The antibody Fv studied here covered a largely helical surface of the TrpR-like protein YerC/YecD from Bacillota. This surface combined exposed loop backbone and a few hydrophobic side chains with both acidic and basic residues.

Target sequence: MQIDKLRGKSLDQLFDAILTLKDREECYRFFDDLCTMGEVQSLSQRLEVARMLMAGQTYHQIEEDTGASTATISRVKRCINFGADGYKMTIDRLEENK

Starting design: VH: QVQLQESGPGLVKPSETLSLTCTVSGFDINAYGVHWVRQAPGKGLEWLGVISGNGYADYNTPFTSRLTISVDTSKNQFSLKLSSVTAADTAVYYCARIVTLGIAHWGQGTLVTVSS VL: EIVLTQSPDFQSVTPKEKVTITCRASQSIGFMLHWYQQKPDQSPKLLIKHANGLQSGIPSRFSGSGSGTDFTLTINSLEAEDAATYYCQQNADDILTFGQGTKLEIK

Computed backbone of the complex, before any changes:
């Protein structure tokens, strides 16, 4: 994984902090403090693109619903095809909870 | 329960239009694409296309001139129309849904025979 | 178009044996390869998604492996009920394609 280059106490602390969040409201509070609105919107957009790709949606539908560029959609698809399995792992879990 | 059910006439004459309906229930049709797949008797599976709940469809290349896939969201119904059919279009037609990556839900299929 | 070529087209097999079926893609598809089982007069049934992910409710004797262009479906100790046609399928690009199928029969 490319993120392995950043492994260390500081990044571990960030993920440990995320793992303490108990519900959705605590996520809203933490990410409101941690991120800009633009950063939160970008993270949310990429996750929805991934979900829609995995759900077999058309590129046109994904562009229309998310506002993502074709370049963004293609990058997310490459992560699903060749990446660290992070989208597949989390989206599978979200679908299981429905 | 997730359900997909194909319906339509079992017999279509050559040069006419094959029309099928897929009625779905148990999932949000705006969250998942619905796919059409066919299988000629004794042959393999062939993907025809996909439609999203807001009416955006993509088609497999050989079918772009003959195939129309549409949706009526008020009825939870998807439609397939294939024009100018020949005996080569004789197949079992499936509608199907991808949940995550693989095609997890299939209708039972409906046989359409193209014959004079 | 991404062409998937399965091997063999047909195999006569004995119960309890290990069976392997291969699928080769005309270009790299990463892990975007899925496997289906189809019995006569039935709809296809998803077995394996994303090259190696066993679908819920599928017996553990089924497994998948591979990435890129070369993929394998393995049945470890064949059961009589496994006599069927098996298909690989990709959705790495906009056009979904299936392999031509591999028919397994019991001797």
């Amino acid at each position: 994984m490319q993120i392995d280059k950043l492994r260390g106490k500081s990044l571990d602390q960030l993920f440990d902090a995320i793992l303490t969040l108990k519900d959705r409201e605590e996520c809203y509070r933490f990410f409101d403090d941690l991120c800009t609105m633009g950063e939160v919107q970008s993270l949310s957009q990429r996750l929805e693109v991934a979900r829609m790709l995995m759900a077999g949606q058309t590129y046109h539908q994904i562009e229309e619903d998310t506002g993502a560029s074709t370049a963004t959609i293609s990058r997310v698809k490459r992560c699903i095809n060749f990446g660290a399995d992070g989208y597949k792992m989390t989206i599978d879990r979200l679908e299981e909870n429905k | 329960q997730v359900q997909l059910q194909e319906s339509g006439p079992g017999l279509v004459k050559p040069s006419e239009t094959l029309s099928l309906t897929c009625t779905v229930s148990g999932f949000d049709i705006n969250a998942y694409g619905v796919h059409w797949v066919r299988q000629a008797p004794g042959k393999g599976l062939e993907w025809l296309g996909v439609i999203s709940g807001n009416g955006y469809a993509d088609y497999n290349t050989p079918f772009t001139s003959r195939l129309t896939i549409s949706v009526d969201t008020s009825k939870n119904q998807f439609s397939l129309k294939l024009s100018s059919v020949t005996a080569a279009d004789t197949a079992v037609y499936y509608c199907a849904r991808i949940v995550t990556l693989g095609i997890a839900h299939w209708g039972q299929g409906t046989l359409v025979t193209v014959s004079s | 178009e991404i062409v998937l070529t399965q091997s063999p087209d047909f195999q006569s097999v004995t119960p309890k044996e290990k069976v392997t079926i291969t699928c080769r893609a005309s270009q790299s598809i990463g892990f975007m390869l899925h496997w289906y089982q189809q019995k006569p007069d039935q709809s296809p049934k998803l077995l394996i998604k994303h090259a190696n992910g066993l679908q819920s409710g599928i017996p553990s004797r089924f497994s998948g492996s591979g990435s890129g262009t070369d993929f394998t479906l393995t049945i470890n100790s064949l059961e009589a009920e496994d006599a069927a046609t098996y298909y690989c399928q990709q959705n790495a690009d906009d056009i979904l394609t299936f392999g031509q199928g591999t028919k397994l029969e019991i001797k």

The heavy chain lay over target residues Met54 to Gln61 and reached Asp92 and Glu95, while the light chain met Lys77, Ile80, Asn81, Lys88 and Asp92. Numbering is sequential along each chain rather than by an antibody scheme, and residues without a chain label belong to the target. Each mutant was built on the best design so far, called the template. All structures and effects on binding were computed rather than measured.

## Heavy-chain N54K + light-chain F31K

The pair heavy-chain N54K + light-chain F31K was predicted to improve binding and became the template. In CDR-H2, heavy-chain Lys54 still lay against Gln61 but exchanged the asparagine's hydrogen bond for salt bridges to Glu64 and Asp65. In CDR-L1, light-chain Lys31 paired with Asp85, and a backbone hydrogen bond to Asn81 was lost. Charge complementarity probably helped, although the two contributions could not be separated.

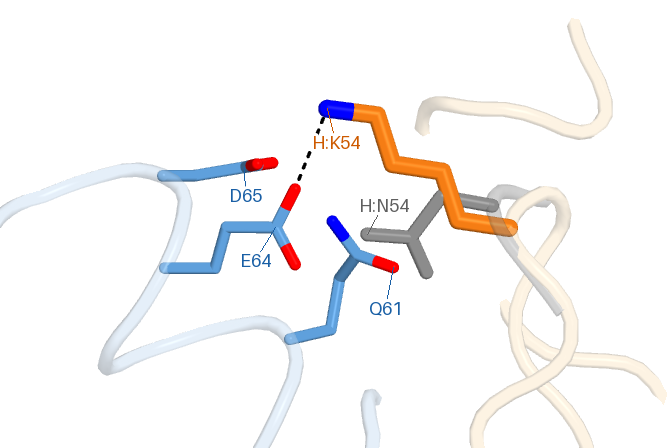
Heavy-chain N54K with Gln61, Glu64 and Asp65, showing the old side chain in gray, the new in orange and target residues in blue. These views use one predicted model apiece and draw its polar contacts as dashes; some don't hold up in repeat predictions, and the text doesn't count them.

## Light-chain G30S + M32S

Predicted affinity decreased with light-chain G30S + M32S, and the template was retained. Both CDR-L1 serines hydrogen-bonded to Asn81, but the methionine's packing against Ile80 and Asn81 disappeared, as did backbone bonds to Gln57 and Lys77 elsewhere. Either mutation could have been responsible.

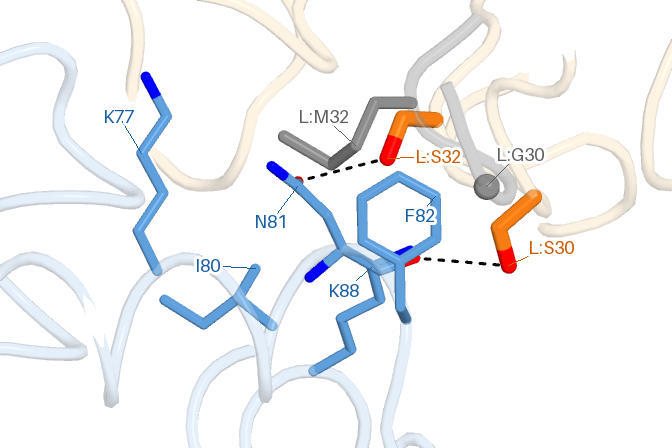
Light-chain G30S + M32S near Ile80, Asn81 and Phe82.

## Heavy-chain A31E

Heavy-chain A31E left predicted affinity essentially unchanged and was not kept. This CDR-H1 position preserved its backbone bond to Gln57 and added a salt bridge to Lys98. As the last residue of the target, that lysine may have been too mobile to offer much.

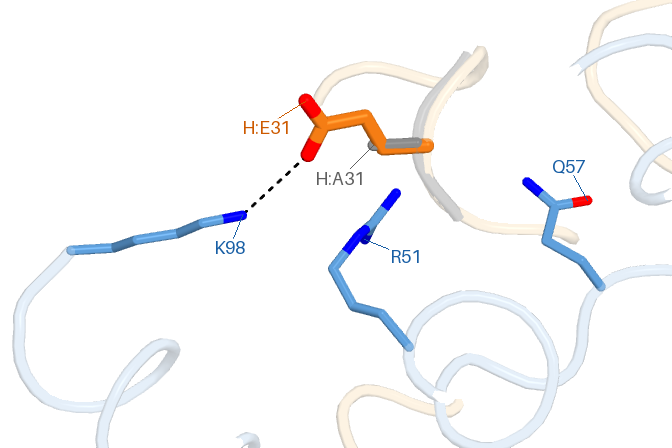
Heavy-chain A31E with Arg51, Gln57 and Lys98.

## Light-chain G53E

By the model, the light-chain G53E mutant was more likely to bind, and it became the template. The CDR-L2 glycine had made no stable contact, whereas glutamate reached Lys88. This salt bridge apparently outweighed any repulsion from nearby Asp92.

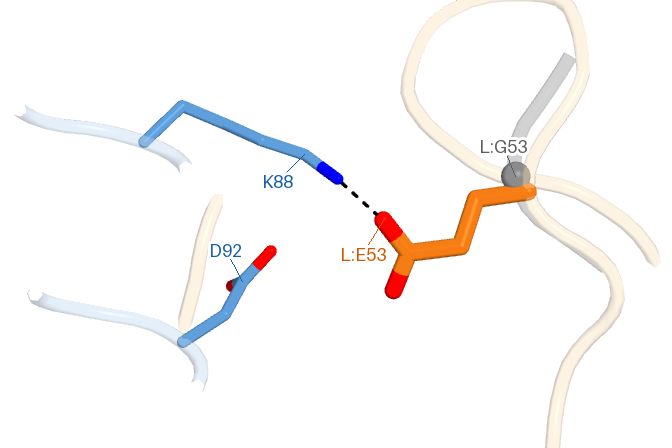
Light-chain G53E beside Lys88 and Asp92.

## Heavy-chain D58L + L101W

Heavy-chain D58L + L101W was predicted to impair binding severely and was discarded. In the template, heavy-chain Asp58 only grazed Thr58, while heavy-chain Leu101 in CDR-H3 rested against Met54 and Lys88. Tryptophan may have been too large there, but the mutant could not be placed reliably on the target, so the cause remained uncertain.

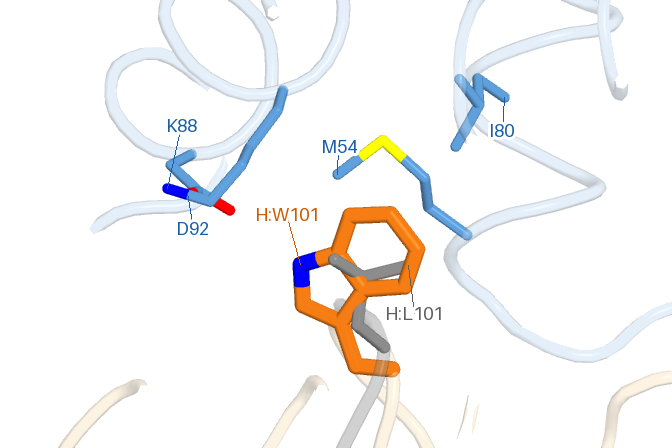
Heavy-chain L101W with Met54, Ile80, Lys88 and Asp92.

## Heavy-chain L101P

With heavy-chain L101P, predicted affinity decreased sharply, so the leucine stayed. Both the packing against Met54 and the backbone-to-backbone hydrogen bond with it vanished, leaving only a glancing contact with Lys88. Proline lacks an amide hydrogen and restricts the backbone, which may also explain why neighbouring CDR-H3 residues lost their packing against Ala55 and Glu95.

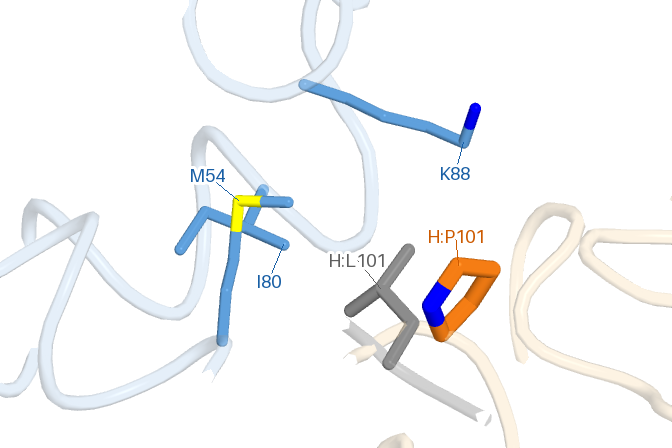
Heavy-chain L101P near Met54, Ile80 and Lys88.

## Light-chain G30L

Light-chain G30L was predicted to weaken binding greatly and was dropped. Leucine packed against Asn81 and Phe82, which glycine had scarcely reached, yet CDR-H1 lost hydrogen bonds to Gly56 and Gln57. The added bulk may have shifted the whole Fv on the target.

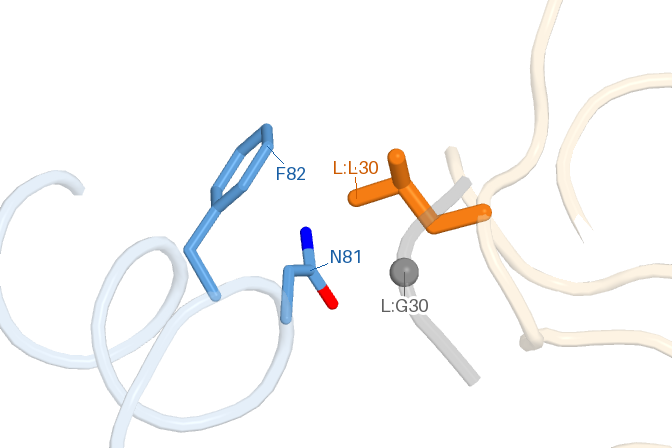
Light-chain G30L beside Asn81 and Phe82.

## Heavy-chain N30E + light-chain I29W

The heavy-chain N30E + light-chain I29W mutant was far less likely to bind, by the model, and was set aside. Heavy-chain Glu30 lacked the asparagine's backbone bond to Gln57. Light-chain Trp29, replacing an isoleucine at the margin of the interface, leaned on Lys77, while CDR-L3 lost backbone bonds to Lys77 and Asn81. With losses on both chains, neither mutation could be singled out.

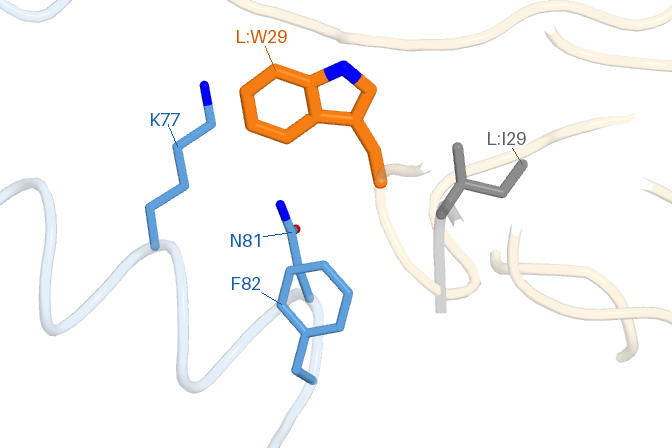
Light-chain I29W with Lys77, Asn81 and Phe82.

## Heavy-chain K54Y

A large decrease in predicted affinity followed heavy-chain K54Y, and the lysine was retained. Tyrosine maintained the packing against Gln61 but could not form the salt bridges to Glu64 and Asp65, and heavy-chain Tyr56 also lost its hydrogen bond to Glu64. This suggested that the acidic patch favored a positive charge over packing alone.

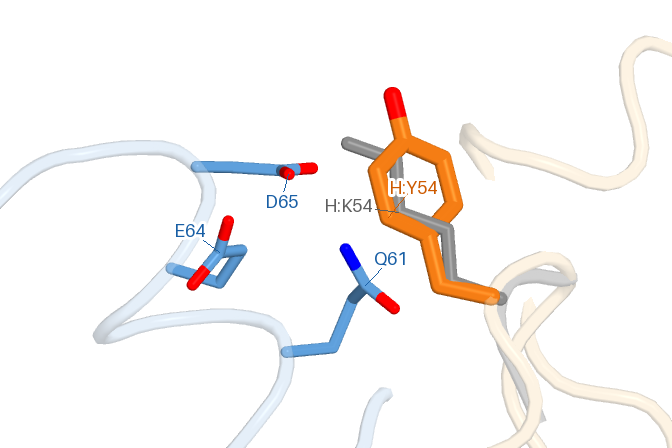
Heavy-chain K54Y near Gln61, Glu64 and Asp65.

## Heavy-chain V50E + Y56F

Together, heavy-chain V50E + Y56F were predicted to impair binding strongly, and neither was kept. Phenylalanine lost the tyrosine's hydrogen bond to Glu64 and its packing against His60. Glutamate pressed against Thr58, which valine had only brushed, without finding a positive partner on the target. The missing hydroxyl, the unpaired charge or both may have been costly.

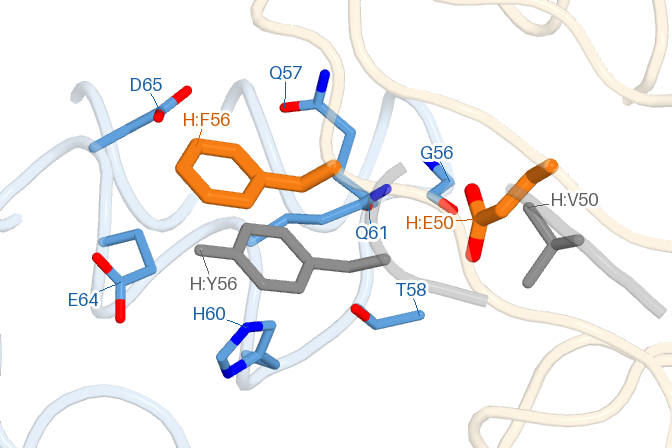
Heavy-chain V50E + Y56F with Thr58, His60, Gln61 and Glu64.

## Light-chain M32S + N91S

Light-chain M32S + N91S made no appreciable difference to predicted binding, so the template stood. Light-chain Ser32 traded packing against Ile80 and Asn81 for a hydrogen bond to Asn81, and light-chain Ser91 in CDR-L3 kept the backbone bond to Lys77. New polar contacts, including a salt bridge from light-chain Asp94 to Lys77, may have offset the lost packing.

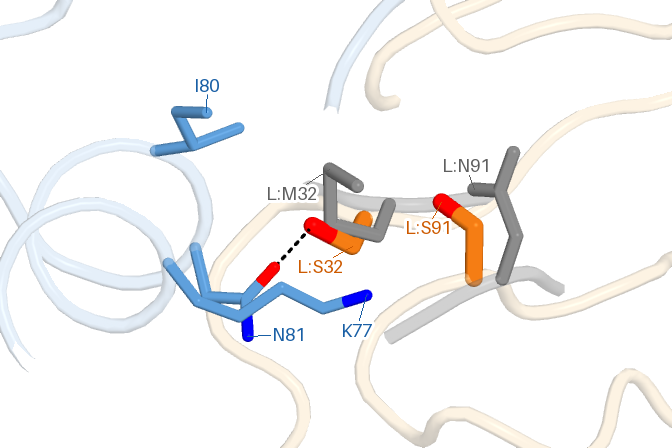
Light-chain M32S + N91S near Lys77, Ile80 and Asn81.

## Light-chain M32H

Predicted affinity decreased steeply with light-chain M32H, which was rejected. Histidine packed against Ile80 and Asn81 as methionine had, and hydrogen-bonded to both, although heavy-chain His35 lost its bond to Gly56. These contacts did not readily explain so large an effect; a rigid ring may have fitted less easily than flexible methionine or small serine.

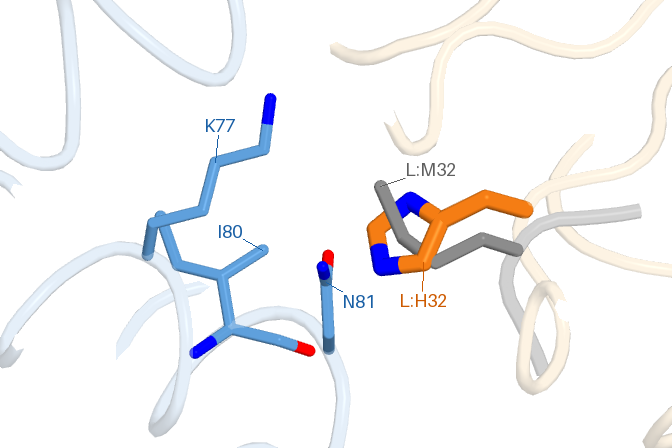
Light-chain M32H with Lys77, Ile80 and Asn81.

## Heavy-chain Y32F

The heavy-chain Y32F mutant was about as likely to bind as the template, by the model, and was not adopted. The CDR-H1 ring still lay against Ala55 but no longer hydrogen-bonded to Glu95, implying that this hydroxyl contributed little.

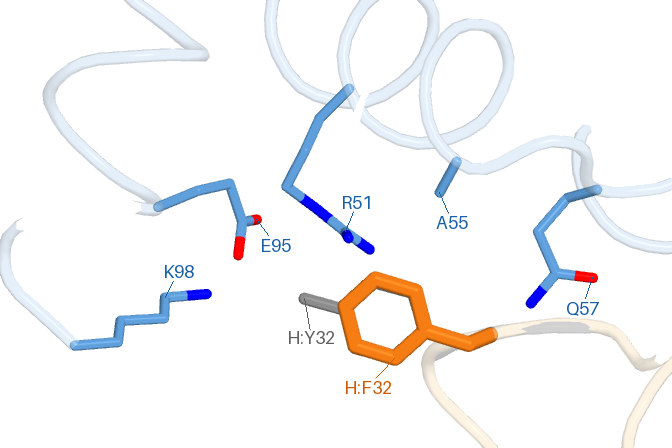
Heavy-chain Y32F near Ala55 and Glu95.

## Light-chain N91E

Light-chain N91E was predicted to strengthen binding and entered the template. The backbone bond to Lys77 persisted, and the only other change was that heavy-chain Thr100 ceased packing against Met54, so the contacts did not account for the gain. Longer-range attraction between the glutamate and Lys77 was one possibility.

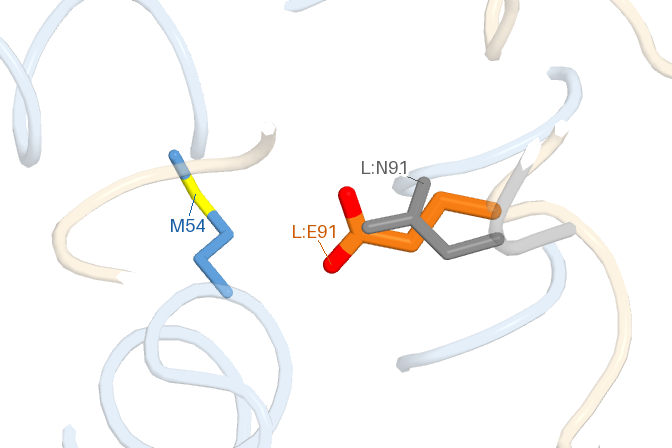
Light-chain N91E shown with Met54.

## Heavy-chain S52G

Heavy-chain S52G was predicted to be roughly neutral and was not carried forward. Glycine gave up the serine's hydrogen bond and packing with Gln61, and heavy-chain Lys54 lost its salt bridge to Glu64. A new backbone bond from that lysine to Gln61, along with packing of heavy-chain Asp58 against Thr58, may have compensated.

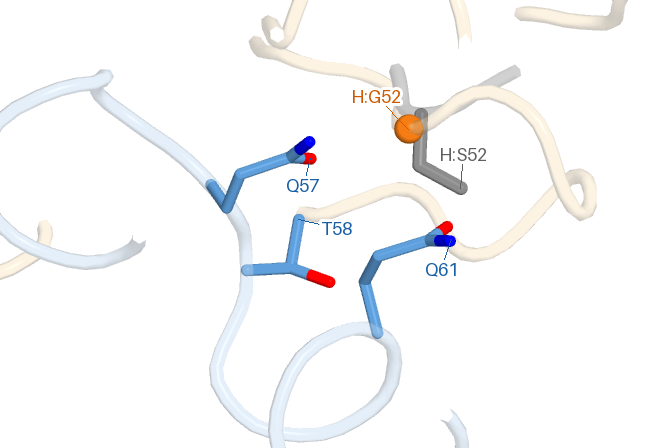
Heavy-chain S52G beside Gln57, Thr58 and Gln61.

## Light-chain I29D + K31G

Light-chain I29D + K31G was predicted to weaken binding greatly, leaving the template in place. Both positions had little target contact before or after. In CDR-L3, however, backbone bonds to Lys77 and Asn81 were lost, even as light-chain Glu91 gained a salt bridge to Lys77. Replacing a hydrophobic residue with a charge, or introducing a flexible glycine, may have unsettled the adjoining loops.

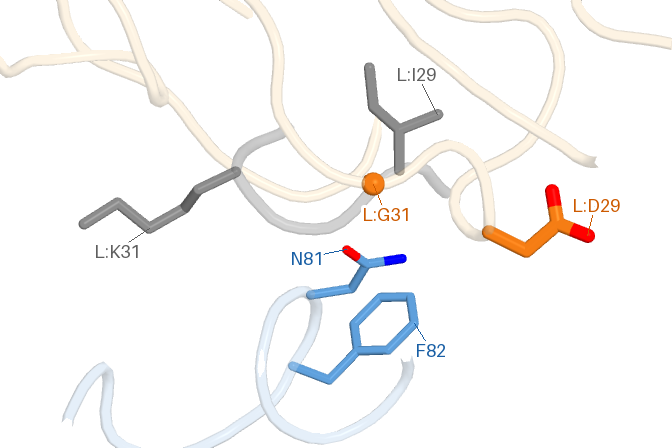
Light-chain I29D + K31G near Asn81 and Phe82, with the old binder laid onto the new pose.

## The resulting design

The best design carried heavy-chain N54K and light-chain F31K + G53E + N91E. By the model, it was far more likely to bind than the starting design, and its interface was predicted with confidence.

Final design: VH: QVQLQESGPGLVKPSETLSLTCTVSGFDINAYGVHWVRQAPGKGLEWLGVISGKGYADYNTPFTSRLTISVDTSKNQFSLKLSSVTAADTAVYYCARIVTLGIAHWGQGTLVTVSS VL: EIVLTQSPDFQSVTPKEKVTITCRASQSIGKMLHWYQQKPDQSPKLLIKHANELQSGIPSRFSGSGSGTDFTLTINSLEAEDAATYYCQQEADDILTFGQGTKLEIK

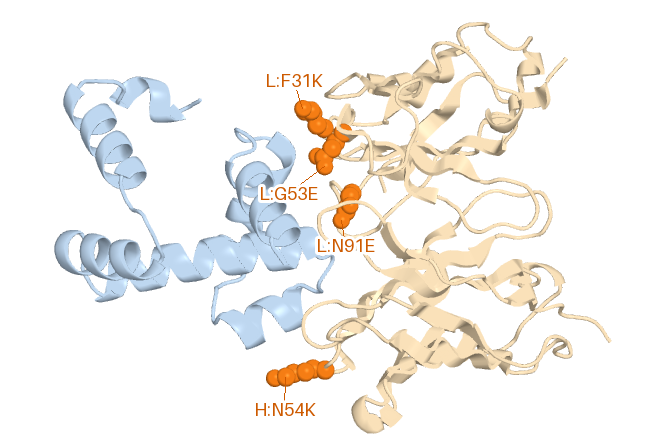
The whole final complex, with the target in pale blue, the binder in pale orange and side chains that differ from the start as orange spheres.

Overall, the predictions favored a closely fitted centre flanked by complementary charges. At the centre, heavy-chain Leu101 supplied a medium-sized aliphatic side chain and a backbone able to bond with Met54, while CDR-H1 hydrogen-bonded to Gly56 and Gln57. Around it, the preferred residues were lysine at heavy-chain position 54, facing Glu64 and Asp65, and glutamates at light-chain positions 53 and 91, near Lys88 and Lys77 respectively. Heavy-chain Tyr56 and light-chain Ile29 appeared worth keeping, though they were changed only in double mutants, and the contribution of light-chain Lys31 was never isolated.

Heavy-chain positions 31, 32 and 52 tolerated the mutations tried. The predictions disfavored proline, and possibly tryptophan, at heavy-chain position 101, an uncharged ring at heavy-chain position 54, bulk in place of light-chain Gly30, and histidine in place of light-chain Met32. Extra local contacts were not favored when they came at the expense of backbone hydrogen bonds elsewhere in the interface.